Side-chain chemistry of a minibinder against an ester cyclase

A surface that mixes greasy and polar groups poses a chemical problem: a binder must cover the hydrocarbon while compensating any polar group it deprives of water. The site on this ester cyclase was such a surface, with leucine, valine and proline set among polar and charged residues on helices and loops. The structures, and the verdict on whether each mutation helped, hurt or preserved binding, came from computation rather than measurement.

Target sequence: MTSQPESASEVRTPQKVVEEYFSRLHRREEAAFDLVAEDFINHAATPQGRTGMRQISLVLDHDLGSPEIRIHHVVAAGDLVSVHLDLVGTHTASTSPLLSAVPPTGKPLVWTFMHLFRVSNGMIAEHWACRDDLGLLVQLGAFQTPSP

Starting 93-residue minibinder: DFFFFFFFFFDDYDEEDIEELERAFLIYQLRKLLKELMEYMVDEKDPEMYEKLKKVAENLDDMDLQELMDVMVEILLLFRKIREKKKKKKKRR

A model of the two together, with the target as the first chain:
Amino acid sequence: MTSQPESASEVRTPQKVVEEYFSRLHRREEAAFDLVAEDFINHAATPQGRTGMRQISLVLDHDLGSPEIRIHHVVAAGDLVSVHLDLVGTHTASTSPLLSAVPPTGKPLVWTFMHLFRVSNGMIAEHWACRDDLGLLVQLGAFQTPSP
Amino acid sequence: DFFFFFFFFFDDYDEEDIEELERAFLIYQLRKLLKELMEYMVDEKDPEMYEKLKKVAENLDDMDLQELMDVMVEILLLFRKIREKKKKKKKRR
Repeated sequence: MTSQPESASEVRTPQKVVEEYFSRLHRREEAAFDLVAEDFINHAATPQGRTGMRQISLVLDHDLGSPEIRIHHVVAAGDLVSVHLDLVGTHTASTSPLLSAVPPTGKPLVWTFMHLFRVSNGMIAEHWACRDDLGLLVQLGAFQTPSP
Repeated sequence: DFFFFFFFFFDDYDEEDIEELERAFLIYQLRKLLKELMEYMVDEKDPEMYEKLKKVAENLDDMDLQELMDVMVEILLLFRKIREKKKKKKKRR
């Protein structure tokens, strides 16, 4: 959901910062990362900072064939913003750590995320996530349980 | 279960060791991506870009973590452009 353009003098709420970030990210705009603090701390992945966030986003875009970002819920409290979303795409490459050992399958996929962001000074400053990685691997036929 | 031991590995490594693992992972992935991209440039008959990509691939071992991250971003943006170009060709039919 895209908000109306605002003047530089208006301050976005934490929820609006995160919503604008995903709006710009969905449009593949580099300006999405202007909303991420240079010293951004990611608790959900190894690469840190704004550069790390940019790299993660591009890896996911590549692996999932320019996926649709489908936001289901956004809940904000103070400086924290929780986002429930799906990435809907196709398994076209396997660059990310999770997929690195799984050859590209070409299968359609839905990868569910629960993100938590902390917003500080109008920018995304911290991030946590839970990802349905097991569900993704099952969809791709890459996870096999022992026989009953 | 191997997944359960995953958390213990991060607790046992210092910051320098984690950077070396991260660097090794990036080099590994960049070699794969560059090989794929170089093959694409053969198909598109672009020998100038092929040679640029080959030189990047040959220099990966000399790059620090930040340089490797920057190269990864540049390479992935190129893949995005290629993907967008393919989509436009399909829509014009």

At the start, binder helix 3 lay along the target from Thr51 to Ser66, while helix 1 reached the target's Thr46, His62, Thr95, Pro97 and Ser100. Each mutant was made from the best design so far, called the template, and compared with it. Mutated positions always belong to the binder.

Mutant 1. Given Q66K/L76K, the model expected greatly diminished binding. In helix 3, Gln66 had only grazed target Thr51, whereas Leu76 had nestled against target Leu58, Val59 and His62. The mutant could not be placed reliably. Forcing a charge onto that largely nonpolar patch was the likelier cause, though the mutations were not separated.

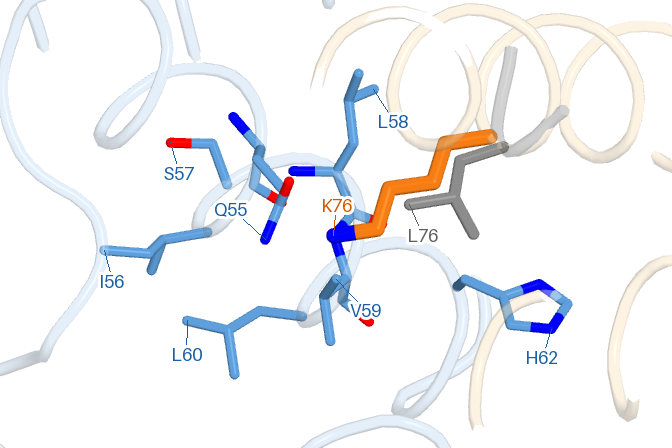
L76K overlaid on the earlier pose near target Leu58, Val59 and His62, with the old side chain gray, the new one orange and target residues blue, as in all close-ups. Only one of the repeated predictions is pictured each time, with dashes for its possible hydrogen bonds; the text goes by what most predictions agree on, which may be fewer bonds.

Mutant 2. F25W/Q29H/V73L was a predicted loss for binding. In helix 1, Trp25 kept target Pro97 and traded Ser100 for Thr95 and Ser96, while His29 lacked the hydrogen bond Gln29 had made to the target's Thr95 backbone. In helix 3, Leu73 lost target Gln55. Binder Phe7 gained contact with target Pro97, but extra packing apparently did not offset these losses.

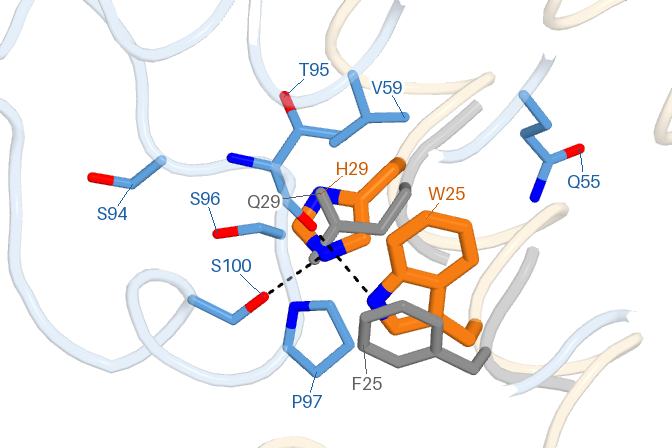
F25W/Q29H beside target Thr95, Ser96, Pro97 and Ser100.

Mutant 3. With F25Y, the predicted affinity rose. The ring still rested on target Pro97 and, although contact with Ser100 lapsed, the residue now hydrogen-bonded to the target's Thr95 backbone. Tyrosine differs from phenylalanine only by a hydroxyl, so that bond probably explained the gain. This mutant became the template.

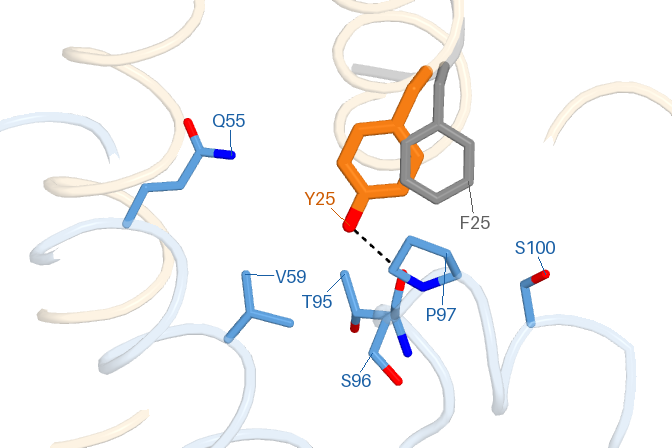
F25Y beside target Thr95, Pro97 and Ser100.

Mutant 4. The binder carrying L33F/F79Q/K87T fell far short of the template in predicted binding. Phe33 in helix 1 and Gln79 in helix 3 both still met target His62, Phe33 also reached Thr95, and Thr87 gave up a faint contact with target Ser66. Elsewhere, binder Arg80 lost its salt bridge to target Asp61, and Arg83 its hydrogen bond to Ser66. Repacking around the histidine may have displaced these polar pairs.

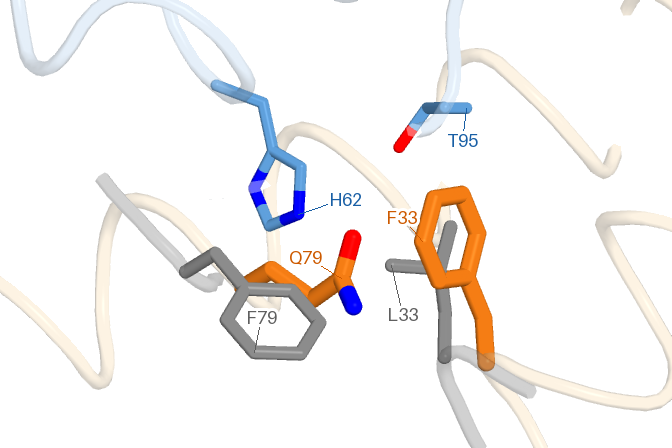
L33F/F79Q beside target His62 and Thr95.

Mutant 5. In the modelled complex, D1S/E22M bound less favorably than the template. Position 1, in a loop, had no lasting target contact before or after. In helix 1, Met22 touched target Pro47 as well as the Thr46 that Glu22 had met. The contacts did not explain the decline.

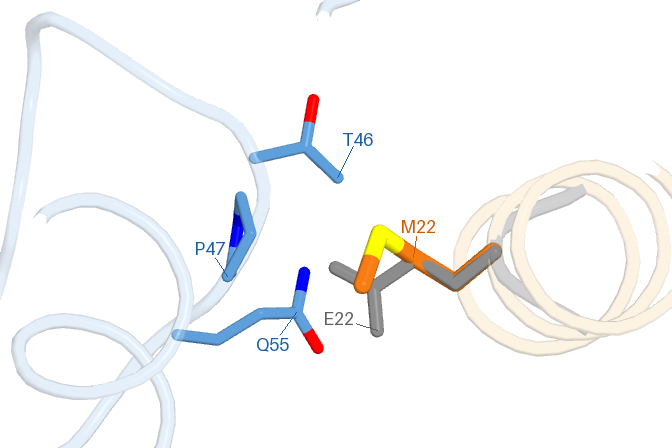
E22M beside target Thr46, Pro47 and Gln55.

Mutant 6. The F10V/L26M mutant was predicted to be the weaker binder. Shrinking loop residue Phe10 removed a light touch on target Thr46. In helix 1, Met26 pressed against target Gln55, which Leu26 had only brushed, and binder Met69 gained target Pro47. Again, added packing brought no net benefit, for no evident reason.

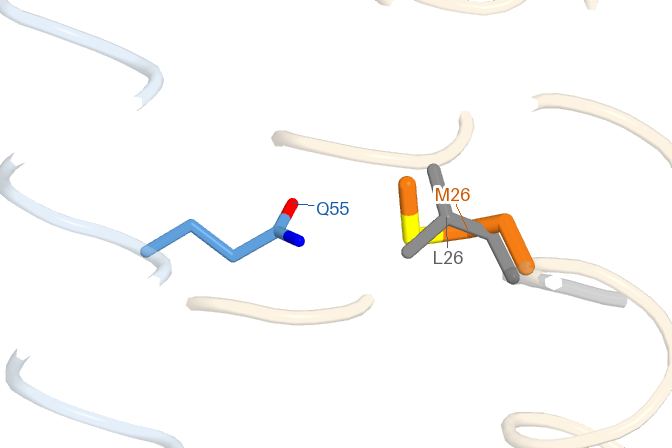
L26M beside target Gln55.

Mutant 7. Given K32E/L76A/R80F, the model expected much poorer binding and found no dependable arrangement. Lys32 in helix 1 had merely skimmed target Ser94. Alanine, however, was probably too short to cover the Leu76 patch, and phenylalanine could not replace Arg80's salt bridge to target Asp61, even though it removed a like-charge approach to target Arg28.

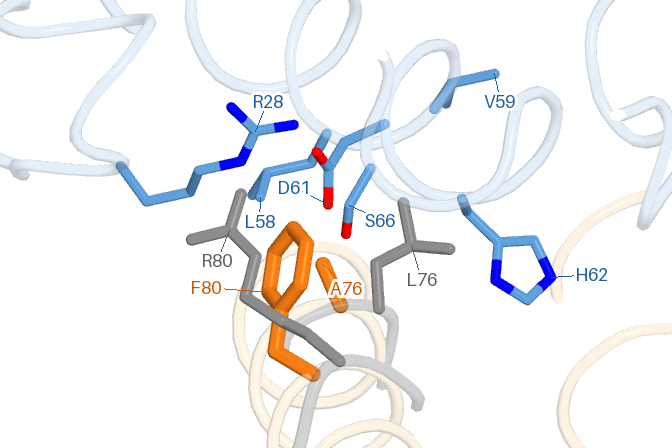
R80F/L76A overlaid on the earlier pose near target Arg28, Leu58, Val59, Asp61 and His62.

Mutant 8. F7Y/V73I was a computed gain for binding. Loop residue 7, previously without steady contact, now brushed target Thr46 and Pro97. Ile73 kept target Gln55 and Leu58 and reached Arg54, which valine had not done in the template. Isoleucine adds a carbon while keeping valine's branching, plausibly a snugger fit, but either mutation could have contributed. Both were carried into the new template.

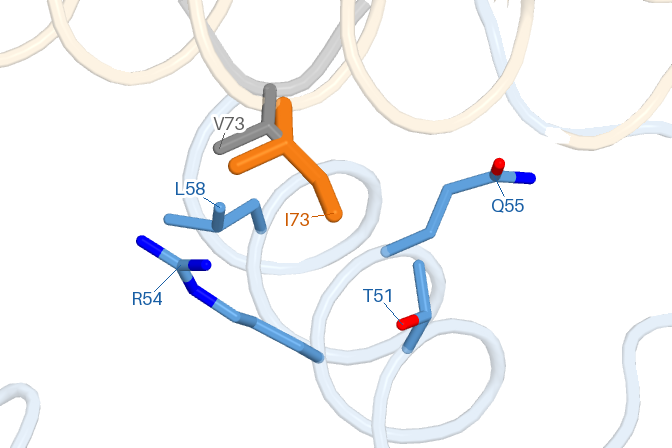
V73I beside target Arg54, Gln55 and Leu58.

Mutant 9. With D14T, the predicted affinity stayed about where it was. This loop position did not engage the target with either side chain. A hydrogen bond appeared between binder Glu22 and target Gln55 without noticeable benefit, and the template was kept.

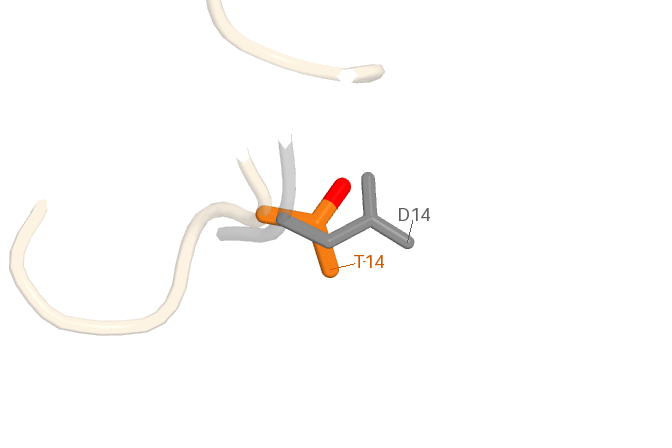
D14T, with no target residue close enough to be drawn.

Mutant 10. The binder carrying Y25M/Q29L/L76A greatly underperformed the template in the prediction and could not be positioned with confidence. Methionine and leucine side chains could not reproduce the hydrogen bonds from Tyr25 and Gln29 to the target's Thr95 backbone, and alanine cut back Leu76. Both helices had probably lost their footing.

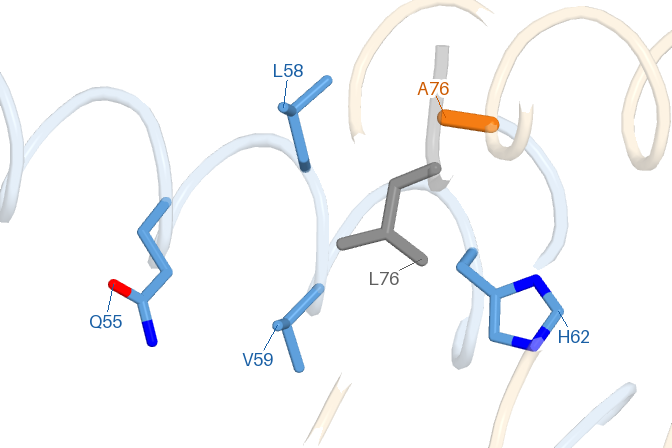
L76A near target Leu58, Val59 and His62.

Mutant 11. In the modelled complex, Y25I/M72Q/K87R bound far less favorably. Ile25 held neither Thr95 nor Pro97 of the target. In helix 3, Gln72 added a hydrogen bond to target Gln55, which Met72 had simply lain against, and Arg87 grazed target Ser66 as lysine had. Losing the tyrosine seemed the main cost.

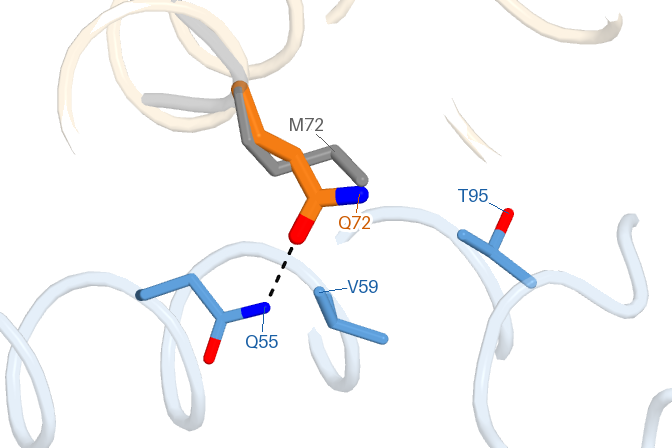
M72Q beside target Gln55, Val59 and Thr95.

Mutant 12. The L26I/L76Q/L77K mutant was predicted to be much the weaker binder, with no trustworthy placement. Leu26 had been marginal at target Gln55, but Leu76 and Leu77 had both covered target Leu58. Polar replacements there presumably paid to shed water and gained little in return.

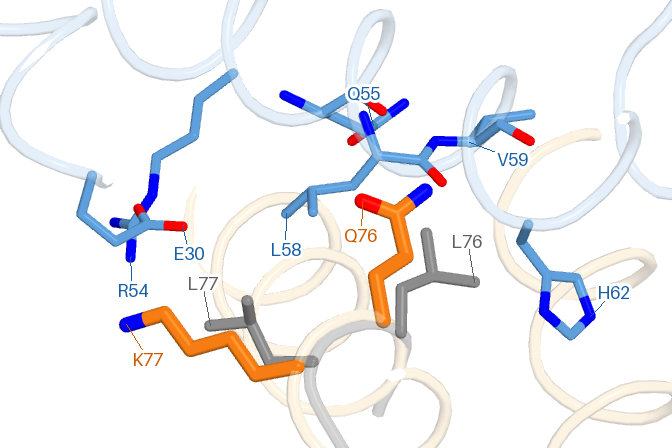
L76Q/L77K overlaid on the earlier pose near target Leu58, Val59 and His62.

Mutant 13. Given L33Q/R80K, the model expected sharply reduced binding. Gln33 hydrogen-bonded to target Thr95 but abandoned His62. Lys80 only skimmed target Arg28 and Asp61, forming no salt bridge, and binder Glu22 slipped off target Pro47. Positive charge alone seemed unable to replace arginine's longer reach and broad guanidinium group, though L33Q may have shared the blame.

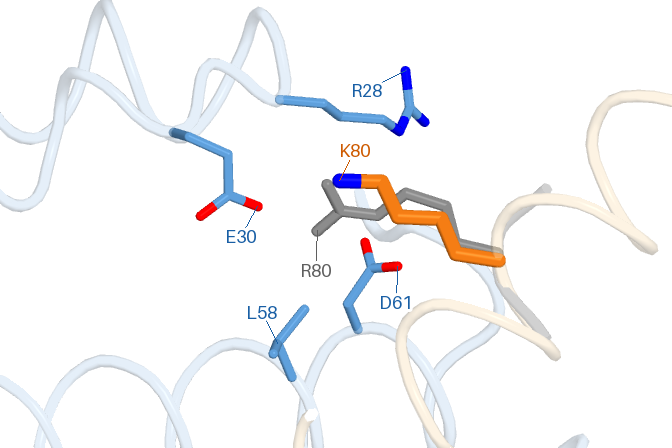
R80K beside target Arg28 and Asp61.

Mutant 14. E22F/L76A was a large predicted loss for binding. The binder took up a different position: Phe22 met target Cys130 and Arg131 instead of Thr46 and Pro47, and Ala76 met target Phe143 instead of Leu58, Val59 and His62. The new contacts thus reflected a departure from the original fit.

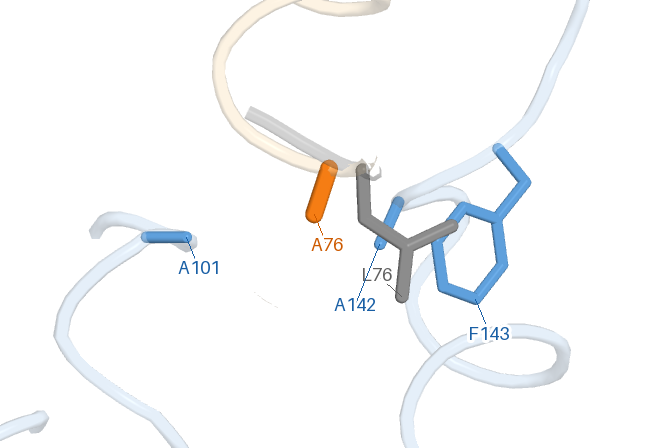
L76A near target Ala101, Ala142 and Phe143, with the old binder overlaid on the new pose.

Mutant 15. With F6Y, the computed affinity was essentially unchanged, and the template stood. Neither ring at this loop position held steady contact with the target. Unlike the same substitution at position 25, this one gave the hydroxyl no target partner.

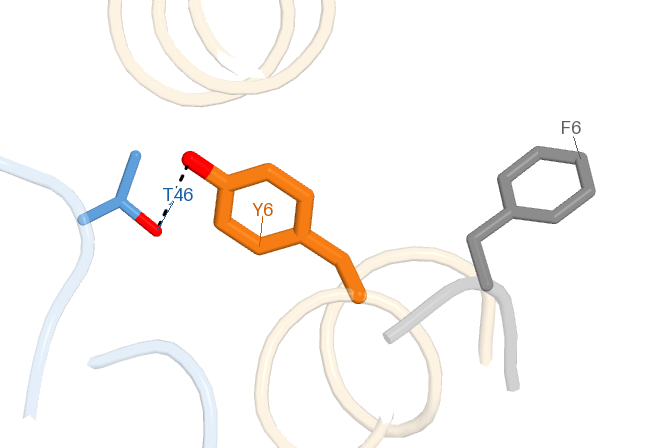
F6Y near target Thr46, with the old binder overlaid on the new pose.

Mutant 16. The binder carrying D1S/F10G/M69Q outperformed the template in predicted binding. In helix 3, Gln69 preserved methionine's contact with target Thr51 and added a hydrogen bond to Gln55, a natural pairing of amides. Ser1 dropped a hydrogen bond that Asp1 had made to target Ser100 in this template, and position 10 stayed out of steady contact. Elsewhere, binder Phe8 settled against target Ala45, and Glu22 bonded to target Gln55 as Met72 left it. Gln69 was a plausible contributor but was not isolated. All three mutations passed into the new template.

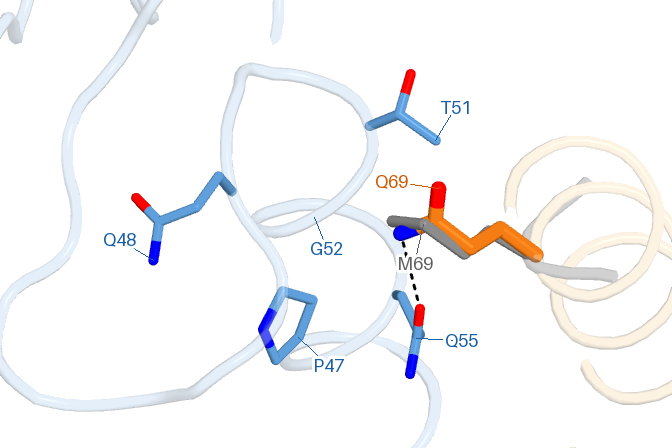
M69Q beside target Thr51 and Gln55.

Mutant 17. In the modelled complex, Y25H/R80Y bound less favorably. His25 stayed on target Pro97 but, probably being too short, missed the Thr95 backbone. Tyr80 lay against target Arg28 without the salt bridge to Asp61, and binder Phe8 left target Ala45. Retaining packing apparently did not make up for the missing polar bonds.

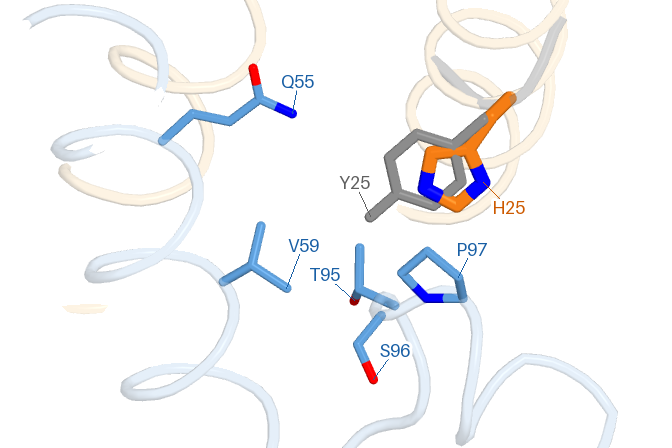
Y25H beside target Thr95 and Pro97.

Mutant 18. The F6K mutant was predicted to be neither appreciably stronger nor weaker. Lysine, like phenylalanine, stayed clear of the target, and binder Phe8's contact with target Ala45 vanished at no apparent cost. The template was retained.

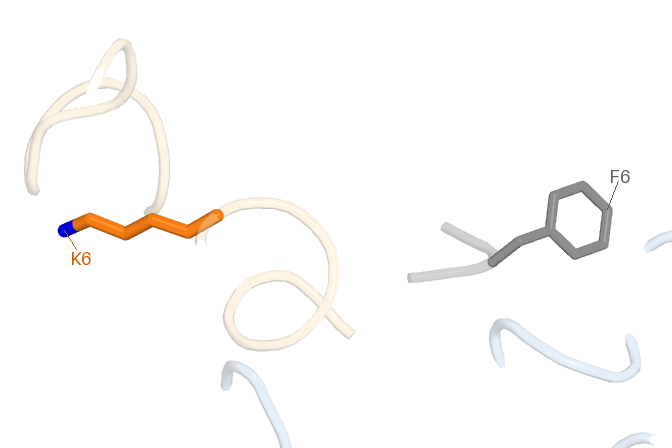
F6K, with the old binder overlaid on the new pose and no target residue close enough to be drawn.

The best design overall was mutant 16, which differed from the start by D1S/F7Y/F10G/F25Y/M69Q/V73I. Its predicted binding was far better than the starting design's, and its interface was modelled with confidence.

Final sequence: SFFFFFYFFGDDYDEEDIEELERAYLIYQLRKLLKELMEYMVDEKDPEMYEKLKKVAENLDDMDLQELQDVMIEILLLFRKIREKKKKKKKRR

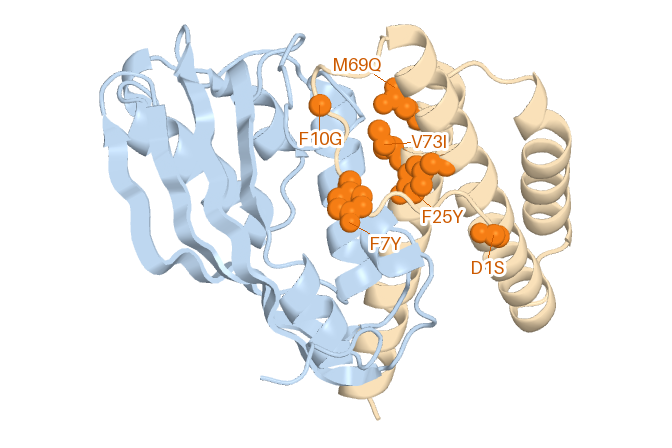
The whole final complex, with the target pale blue, the binder pale orange and side chains that differ from the start as orange spheres.

The predictions favored a nonpolar core bordered by well-placed polar bonds. On helix 3, that meant Leu76 over target Leu58, Val59 and His62, flanked by Ile73 and Leu77, with binder Leu33 and Phe79 also against His62. Every mutant that shrank Leu76 or made it polar fared far worse, although none changed it alone. At the borders, the favored design paired Arg80 and Arg83 with target Asp61, and Gln69 and Glu22 with target Gln55. On helix 1, the best-isolated preference was Tyr25, with its ring on target Pro97 and a hydrogen bond to the Thr95 backbone, which binder Gln29 also engaged.

Loop positions 6 and 14 tolerated the changes tried. The predictions argued against weakening the leucine core, replacing Arg80 even with lysine, or giving up the bonds to the target's Thr95 backbone in exchange for extra packing.